The target is an acylphosphatase-like domain-containing protein from unclassified Candidatus Micrarchaeota.

Target sequence: MSEMVQTTVMVQGDVDSQKFKAACTNAARALALKGTINPLGQGSAKVVVRGRKDAITAFTAKLSGMGAETVNVLHTIPVNQAKQGYLNFTT

Starting minibinder sequence: SNMSDKEKKDWLMKQLKKALKELSKKGKISEKESKEVIKNIGEFAKKNKFDADIFAEVIAEVPLPYGLATPEEMEKIKKKLKKMLN

Predicted complex (target, then binder):
Amino acid sequence: MSEMVQTTVMVQGDVDSQKFKAACTNAARALALKGTINPLGQGSAKVVVRGRKDAITAFTAKLSGMGAETVNVLHTIPVNQAKQGYLNFTT
Amino acid sequence: SNMSDKEKKDWLMKQLKKALKELSKKGKISEKESKEVIKNIGEFAKKNKFDADIFAEVIAEVPLPYGLATPEEMEKIKKKLKKMLN
Repeated sequence: MSEMVQTTVMVQGDVDSQKFKAACTNAARALALKGTINPLGQGSAKVVVRGRKDAITAFTAKLSGMGAETVNVLHTIPVNQAKQGYLNFTT
Repeated sequence: SNMSDKEKKDWLMKQLKKALKELSKKGKISEKESKEVIKNIGEFAKKNKFDADIFAEVIAEVPLPYGLATPEEMEKIKKKLKKMLN
């Protein structure tokens, strides 16, 4: 059983499109991940995912196949240390 | 600002290290976790052109999950950082 964590990822590329947002949302929900995607402009977005560590690993591996040109994992924290909650994955 | 992009990145990394030191003093992050965050954000900074909006967002992500600042306080800090570095 994998640990529950929250991971923040920065992605760059064609990540402002509805195609990318939909693919990201679908992949996160298929992996039972909660969180959000926040477009930042200039081809950058911040993705926060919360769930099983093994699911997050699979999710980040999928990001390149969905059109992200770069993927940088910034921060992973155990869920019991995270103060902000997520009920769903939202855009 | 007269700061170069490298100088702005270096200054922001200094602010990150200060925030991580505060978290460590409060027992909210281990030294191992702190070093990993510094490494990850350093790698981001090496691979990406400086942009005040993006880098302010990246640096602010560290204290927020640990409750050092409310989301509202963090938005004010992000806005101030963006203004200062543009």

Nothing here was measured: every structure and every effect on binding is a computed prediction.

The first mutant, Pro65→Ala in the binder's third helix, was predicted to strengthen binding. Proline had rested against target Ile77. Alanine gave that up but kept the backbone hydrogen bond with target Lys83. Elsewhere, binder Val37 left target His75, and binder Lys78 no longer sat near the like-charged target Lys46. Relief of that repulsion, or a less constrained backbone, may have helped. This mutant became the parent sequence.

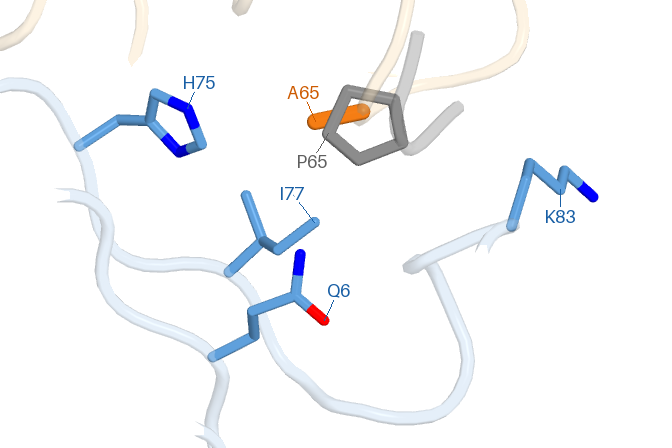
Pro65→Ala near target His75, Ile77 and Lys83, with the old side chain gray, the new one orange and target residues blue. Throughout, dashed lines are the polar contacts of just the one model drawn; only those that persist from model to model count as bonds in the text.

With Asn40→Ser in the second helix, predicted affinity fell. Asparagine had lain against target Val73 and Leu74 and hydrogen-bonded to the Leu74 backbone. Serine kept only the packing on Leu74, probably being too short to reach the backbone of that strand. The edit was dropped.

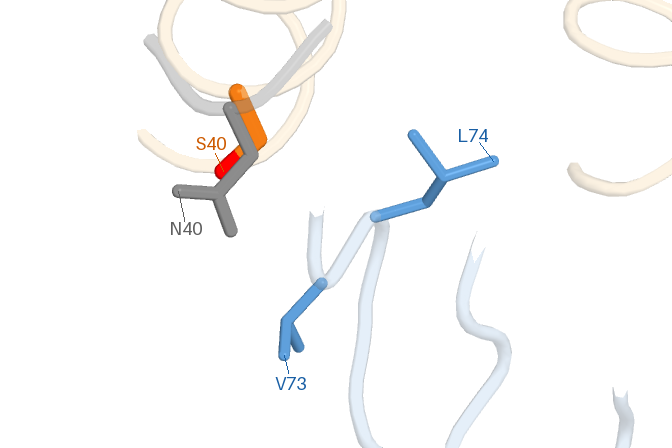
Asn40→Ser beside target Val73 and Leu74.

Glu61→Tyr and Tyr66→Ser, made together in the third helix, came out behind in the prediction. Glu61 had formed a salt bridge with target Lys46 and a hydrogen bond to target Thr8. Tyrosine lost both, though it lay against those residues and target Val48. Ser66 exchanged packing on target Ile77 for a hydrogen bond to target His75. Binder Glu57 also lost its salt bridge, so leaving Lys46 without these acidic partners was a plausible cost, although the edits could not be judged separately. Neither was kept.

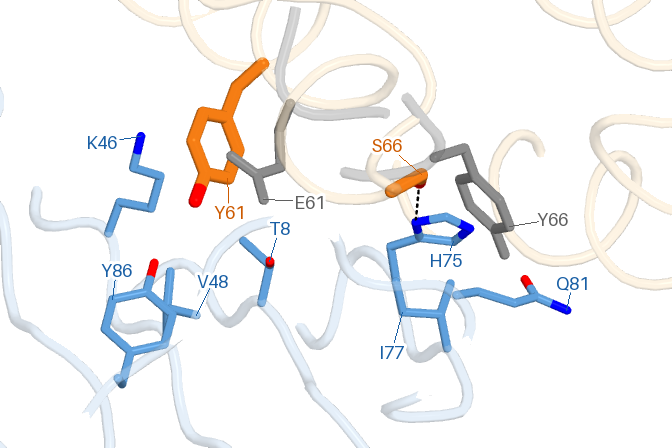
Glu61→Tyr and Tyr66→Ser among target Thr8, Lys46, Val48, His75 and Ile77.

Phe44→Pro was predicted to be severely damaging and was discarded. The ring had extended from the second helix onto target Met10 and Asn72, and the mutant could not be placed reliably on the target. Proline removed that broad surface and, lacking a backbone NH, may also have disrupted the helix.

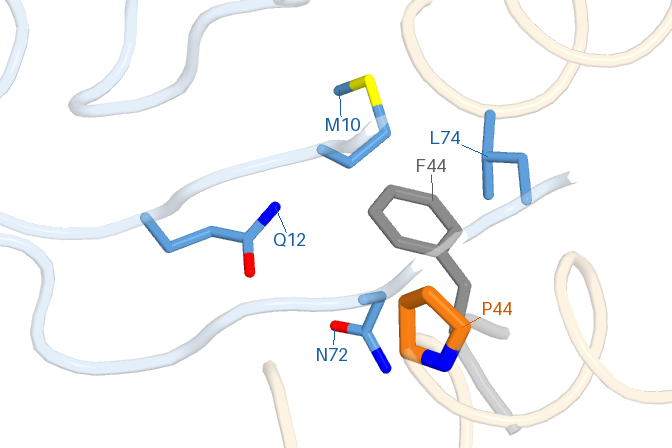
Phe44→Pro laid onto the parent's pose, near target Met10, Asn72 and Leu74.

The mutant combining Val37→Ala and Val58→Gln fell far behind in the prediction. Val37, in the second helix, had only grazed target Leu74 and His75, whereas Val58, in the third, had sat against target Met10 and Leu74. No dependable binding geometry emerged. A polar amide on that hydrophobic patch seemed the likelier problem, but neither edit was tested alone, and both were set aside.

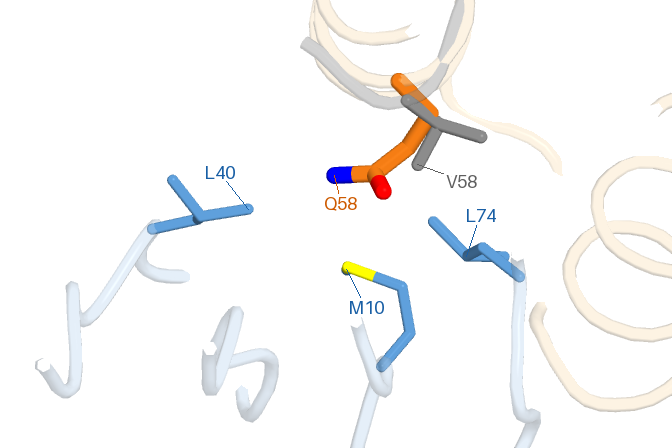
Val58→Gln laid onto the parent's pose, facing target Met10, Leu40 and Leu74.

Phe44→Leu was predicted to weaken binding greatly. Leucine still reached target Met10 and Asn72, but the binder's third helix lost packing: Ile54 on target Ser44, Glu57 on target Lys46 and Val58 on target Met10. Hydrophobicity alone appeared insufficient, and the larger, flat ring may have helped seat both helices. Phenylalanine stayed.

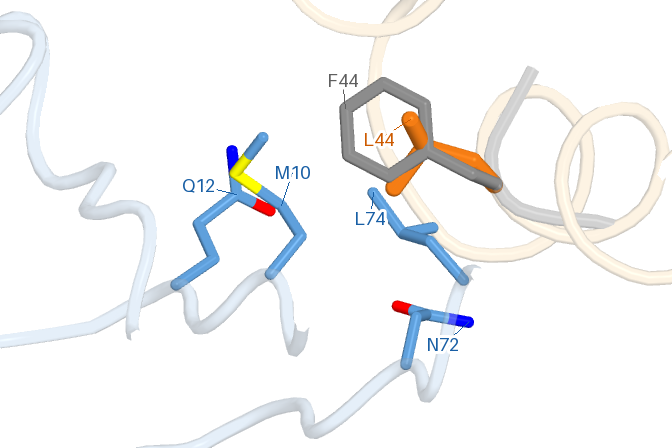
Phe44→Leu against target Met10 and Asn72.

Predicted affinity dropped sharply for Asn40→Ile with Asp51→Thr. Isoleucine touched target Leu74 but could not hydrogen-bond to its backbone, and it lost target Val73. In the binder loop before the third helix, threonine only brushed target Gln42, to which aspartate had been hydrogen-bonded. Either loss could have mattered, and the pair was rejected.

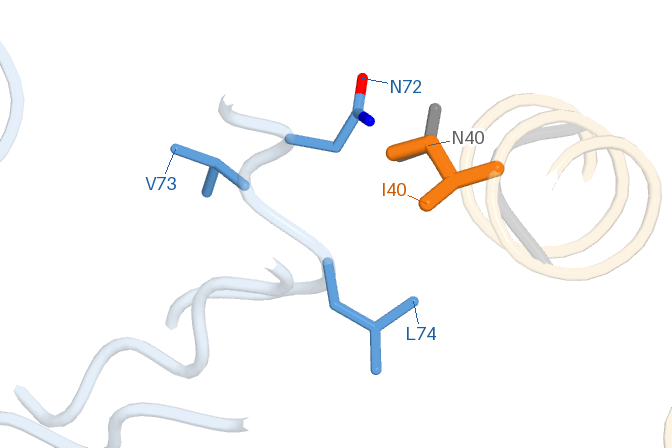
Asn40→Ile near target Asn72, Val73 and Leu74, with the old binder laid onto the new pose.

Lys47→Tyr, in the second helix, left predicted affinity about the same. Lysine had only skimmed target Asn72, and tyrosine found no lasting partner, as might be expected at the rim of the interface. The parent sequence kept lysine.

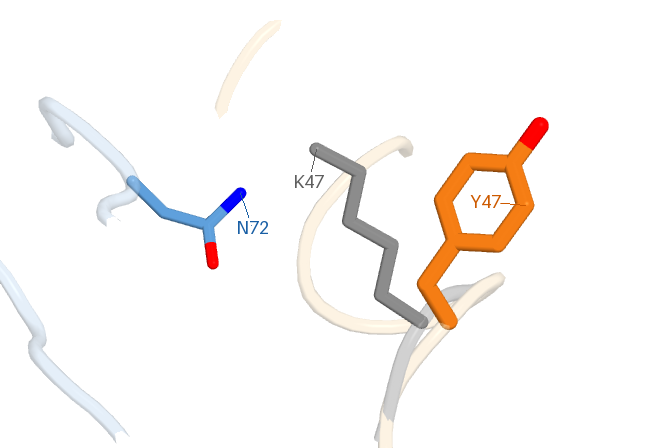
Lys47→Tyr near target Asn72.

Ala65→Phe was predicted to be damaging and was not retained. The ring settled on target His75 and Ile77, and binder Asn48 gained hydrogen bonds, but the backbone bond with target Lys83 disappeared. Binder Glu57 and Glu61 also lost packing on target Lys46 and Thr8, respectively. The bulk may have shifted the third helix, consistent with alanine having outperformed proline too.

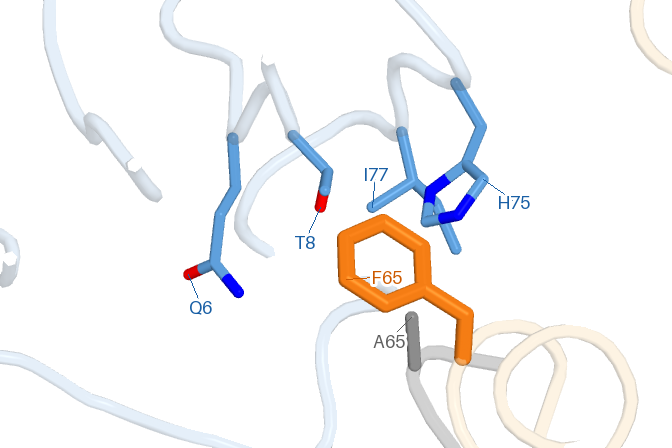
Ala65→Phe beside target Thr8, His75 and Ile77.

Val58→Thr lowered predicted affinity. Threonine, similar to valine in shape, kept the contacts with target Met10 and Leu74, although binder Glu61 lost its hydrogen bond to target Thr8. Pressing a hydroxyl against nonpolar side chains probably carried a desolvation cost, which would also fit the glutamine mutant. Valine remained.

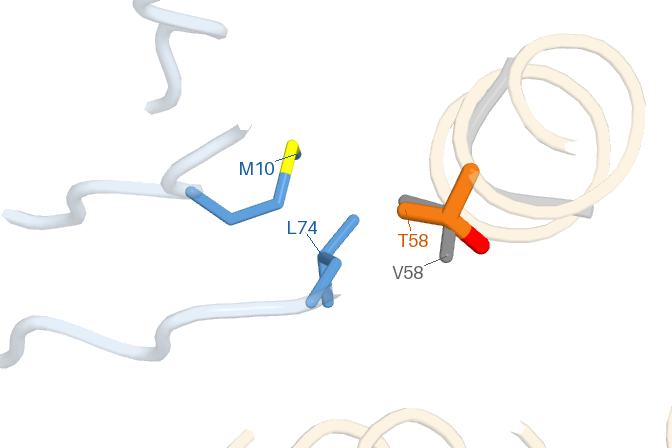
Val58→Thr against target Met10 and Leu74.

The Glu57→Ala mutant came out behind in the prediction. From the third helix, glutamate had lain along target Leu40 and Lys46 and formed a salt bridge with the lysine. Alanine made no stable contact, suggesting that length, charge or both had been useful. The edit was abandoned.

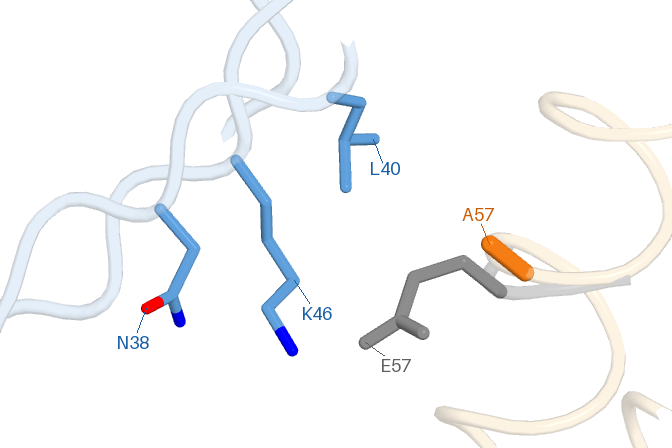
Glu57→Ala opposite target Leu40 and Lys46.

Together, Glu61→Leu and Gly67→Asp were predicted to weaken binding severely, and neither was adopted. The mutant had no convincing placement on the target. Leucine could supply neither the salt bridge to target Lys46 nor the hydrogen bond to target Thr8. Gly67 had made little contact, just reaching target Lys83, but replacing it may have strained the binder's loop. The cause could not be assigned to one edit.

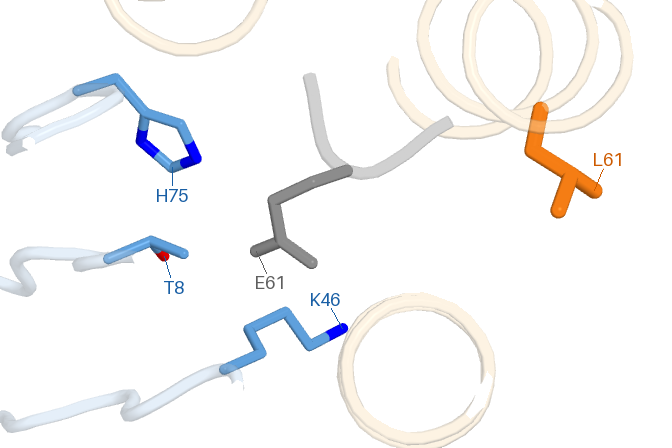
Glu61→Leu laid onto the parent's pose, near target Thr8, Lys46 and His75.

Asn48→His was predicted to be tolerated, with no clear gain. In the loop after the second helix, asparagine had been at the fringe of target Gln12 and Asn72. Histidine leaned on Gln12, but this peripheral contact apparently added little, and the parent sequence was unchanged.

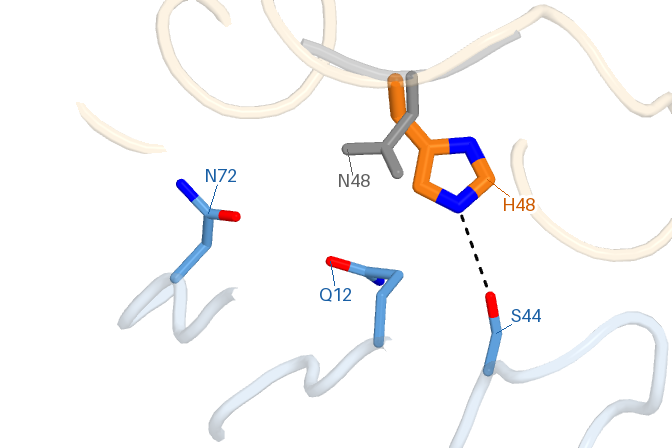
Asn48→His near target Gln12 and Asn72.

With Glu61→Asp, predicted affinity rose. The shorter acid kept its packing and salt bridge with target Lys46, let go of target Thr8, and hydrogen-bonded to target His75 where glutamate had only packed. Binder Phe44 also gained contact with target Leu74. Unlike tyrosine and leucine, aspartate preserved the charge, and its shorter reach may have suited the space between Lys46 and His75. This mutant became the parent sequence.

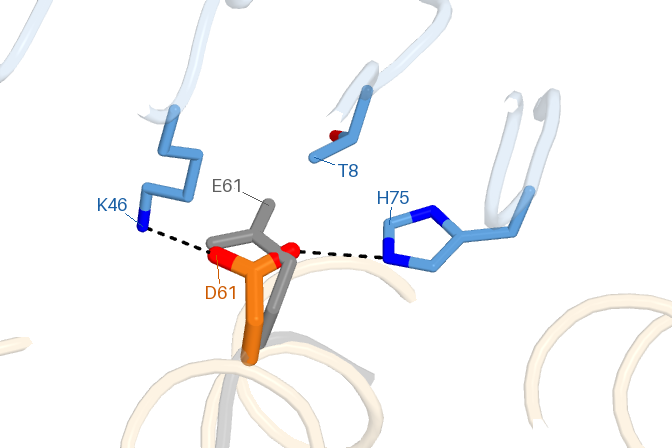
Glu61→Asp among target Thr8, Lys46 and His75.

Val37→Phe was predicted to weaken binding. Valine had hardly reached the target, while the ring lay on target His75. However, binder Tyr66 lost its own contact with His75, and binder Asp61 shifted its packing from target Lys46 to Thr8. The ring may have crowded out more useful interactions, and it was not carried forward.

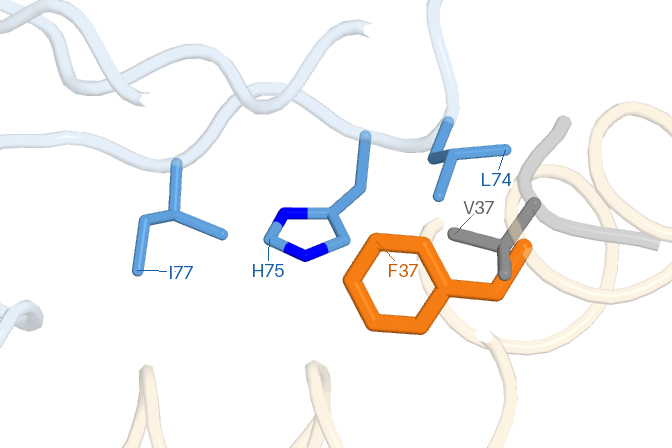
Val37→Phe near target Leu74, His75 and Ile77.

Ala19→Ile with Glu33→Gln came out ahead in the prediction. Position 19, in the first helix, had no persistent target contact before or after. In the second helix, Glu33 had been marginally in touch with target Pro78, whereas glutamine hydrogen-bonded to target Gln81. Binder Tyr66 also gained packing on Gln81, and binder Asn40 on target Val73. The new hydrogen bond offered one explanation, but isoleucine might have contributed through the binder's own fold. Both edits entered the parent sequence.

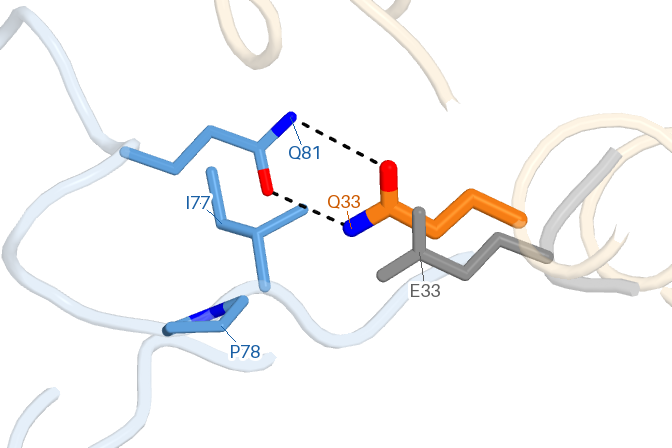
Glu33→Gln near target Pro78 and Gln81.

Thr70→Ser made no appreciable difference to predicted affinity. Neither residue at this binder loop position engaged the target consistently, so the lost methyl group probably mattered little. Threonine was retained.

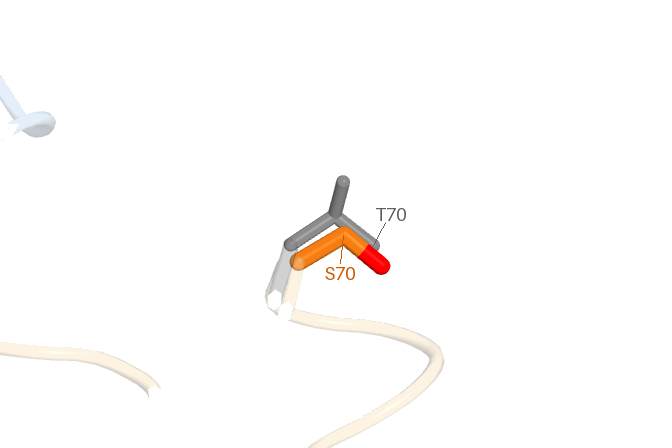
Thr70→Ser, with no target residue close enough to be drawn.

The best design carried Ala19→Ile, Glu33→Gln, Glu61→Asp and Pro65→Ala. It came out far ahead of the start in the prediction, with a confidently modelled interface.

Final sequence: SNMSDKEKKDWLMKQLKKILKELSKKGKISEKQSKEVIKNIGEFAKKNKFDADIFAEVIADVPLAYGLATPEEMEKIKKKLKKMLN

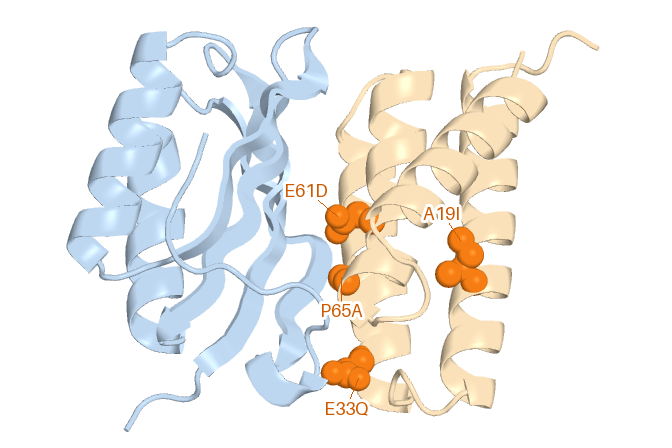
The final complex, with the target pale blue, the binder pale orange and side chains that differ from the start as orange spheres.

Overall, the predictions favored a binder whose second and third helices covered the target's strands. The patch at target Met10 and Leu74 was best served by an aromatic ring at binder position 44 and a nonpolar valine at 58, with binder Ile54 nearby on target Leu40 and Ser44. Target Lys46 favored acids at binder positions 57 and 61, with aspartate at 61 also bonding to target His75. Binder Asn40 supplied the amide for the backbone of target Leu74. Toward the edge, the best design had a small residue at 65, Tyr66 against target His75, Ile77 and Gln81, and Gln33 bonded to Gln81, though the contributions of positions 33 and 66 were never isolated.

The predictions argued against leucine or proline at binder position 44, polar groups at 58, loss of the amide at 40 or either acid, and bulky rings at 37 or 65. The edits at 47, 48 and 70 offered little. Added contacts were not in themselves predicted to help, particularly when they came at the expense of packing on target Lys46.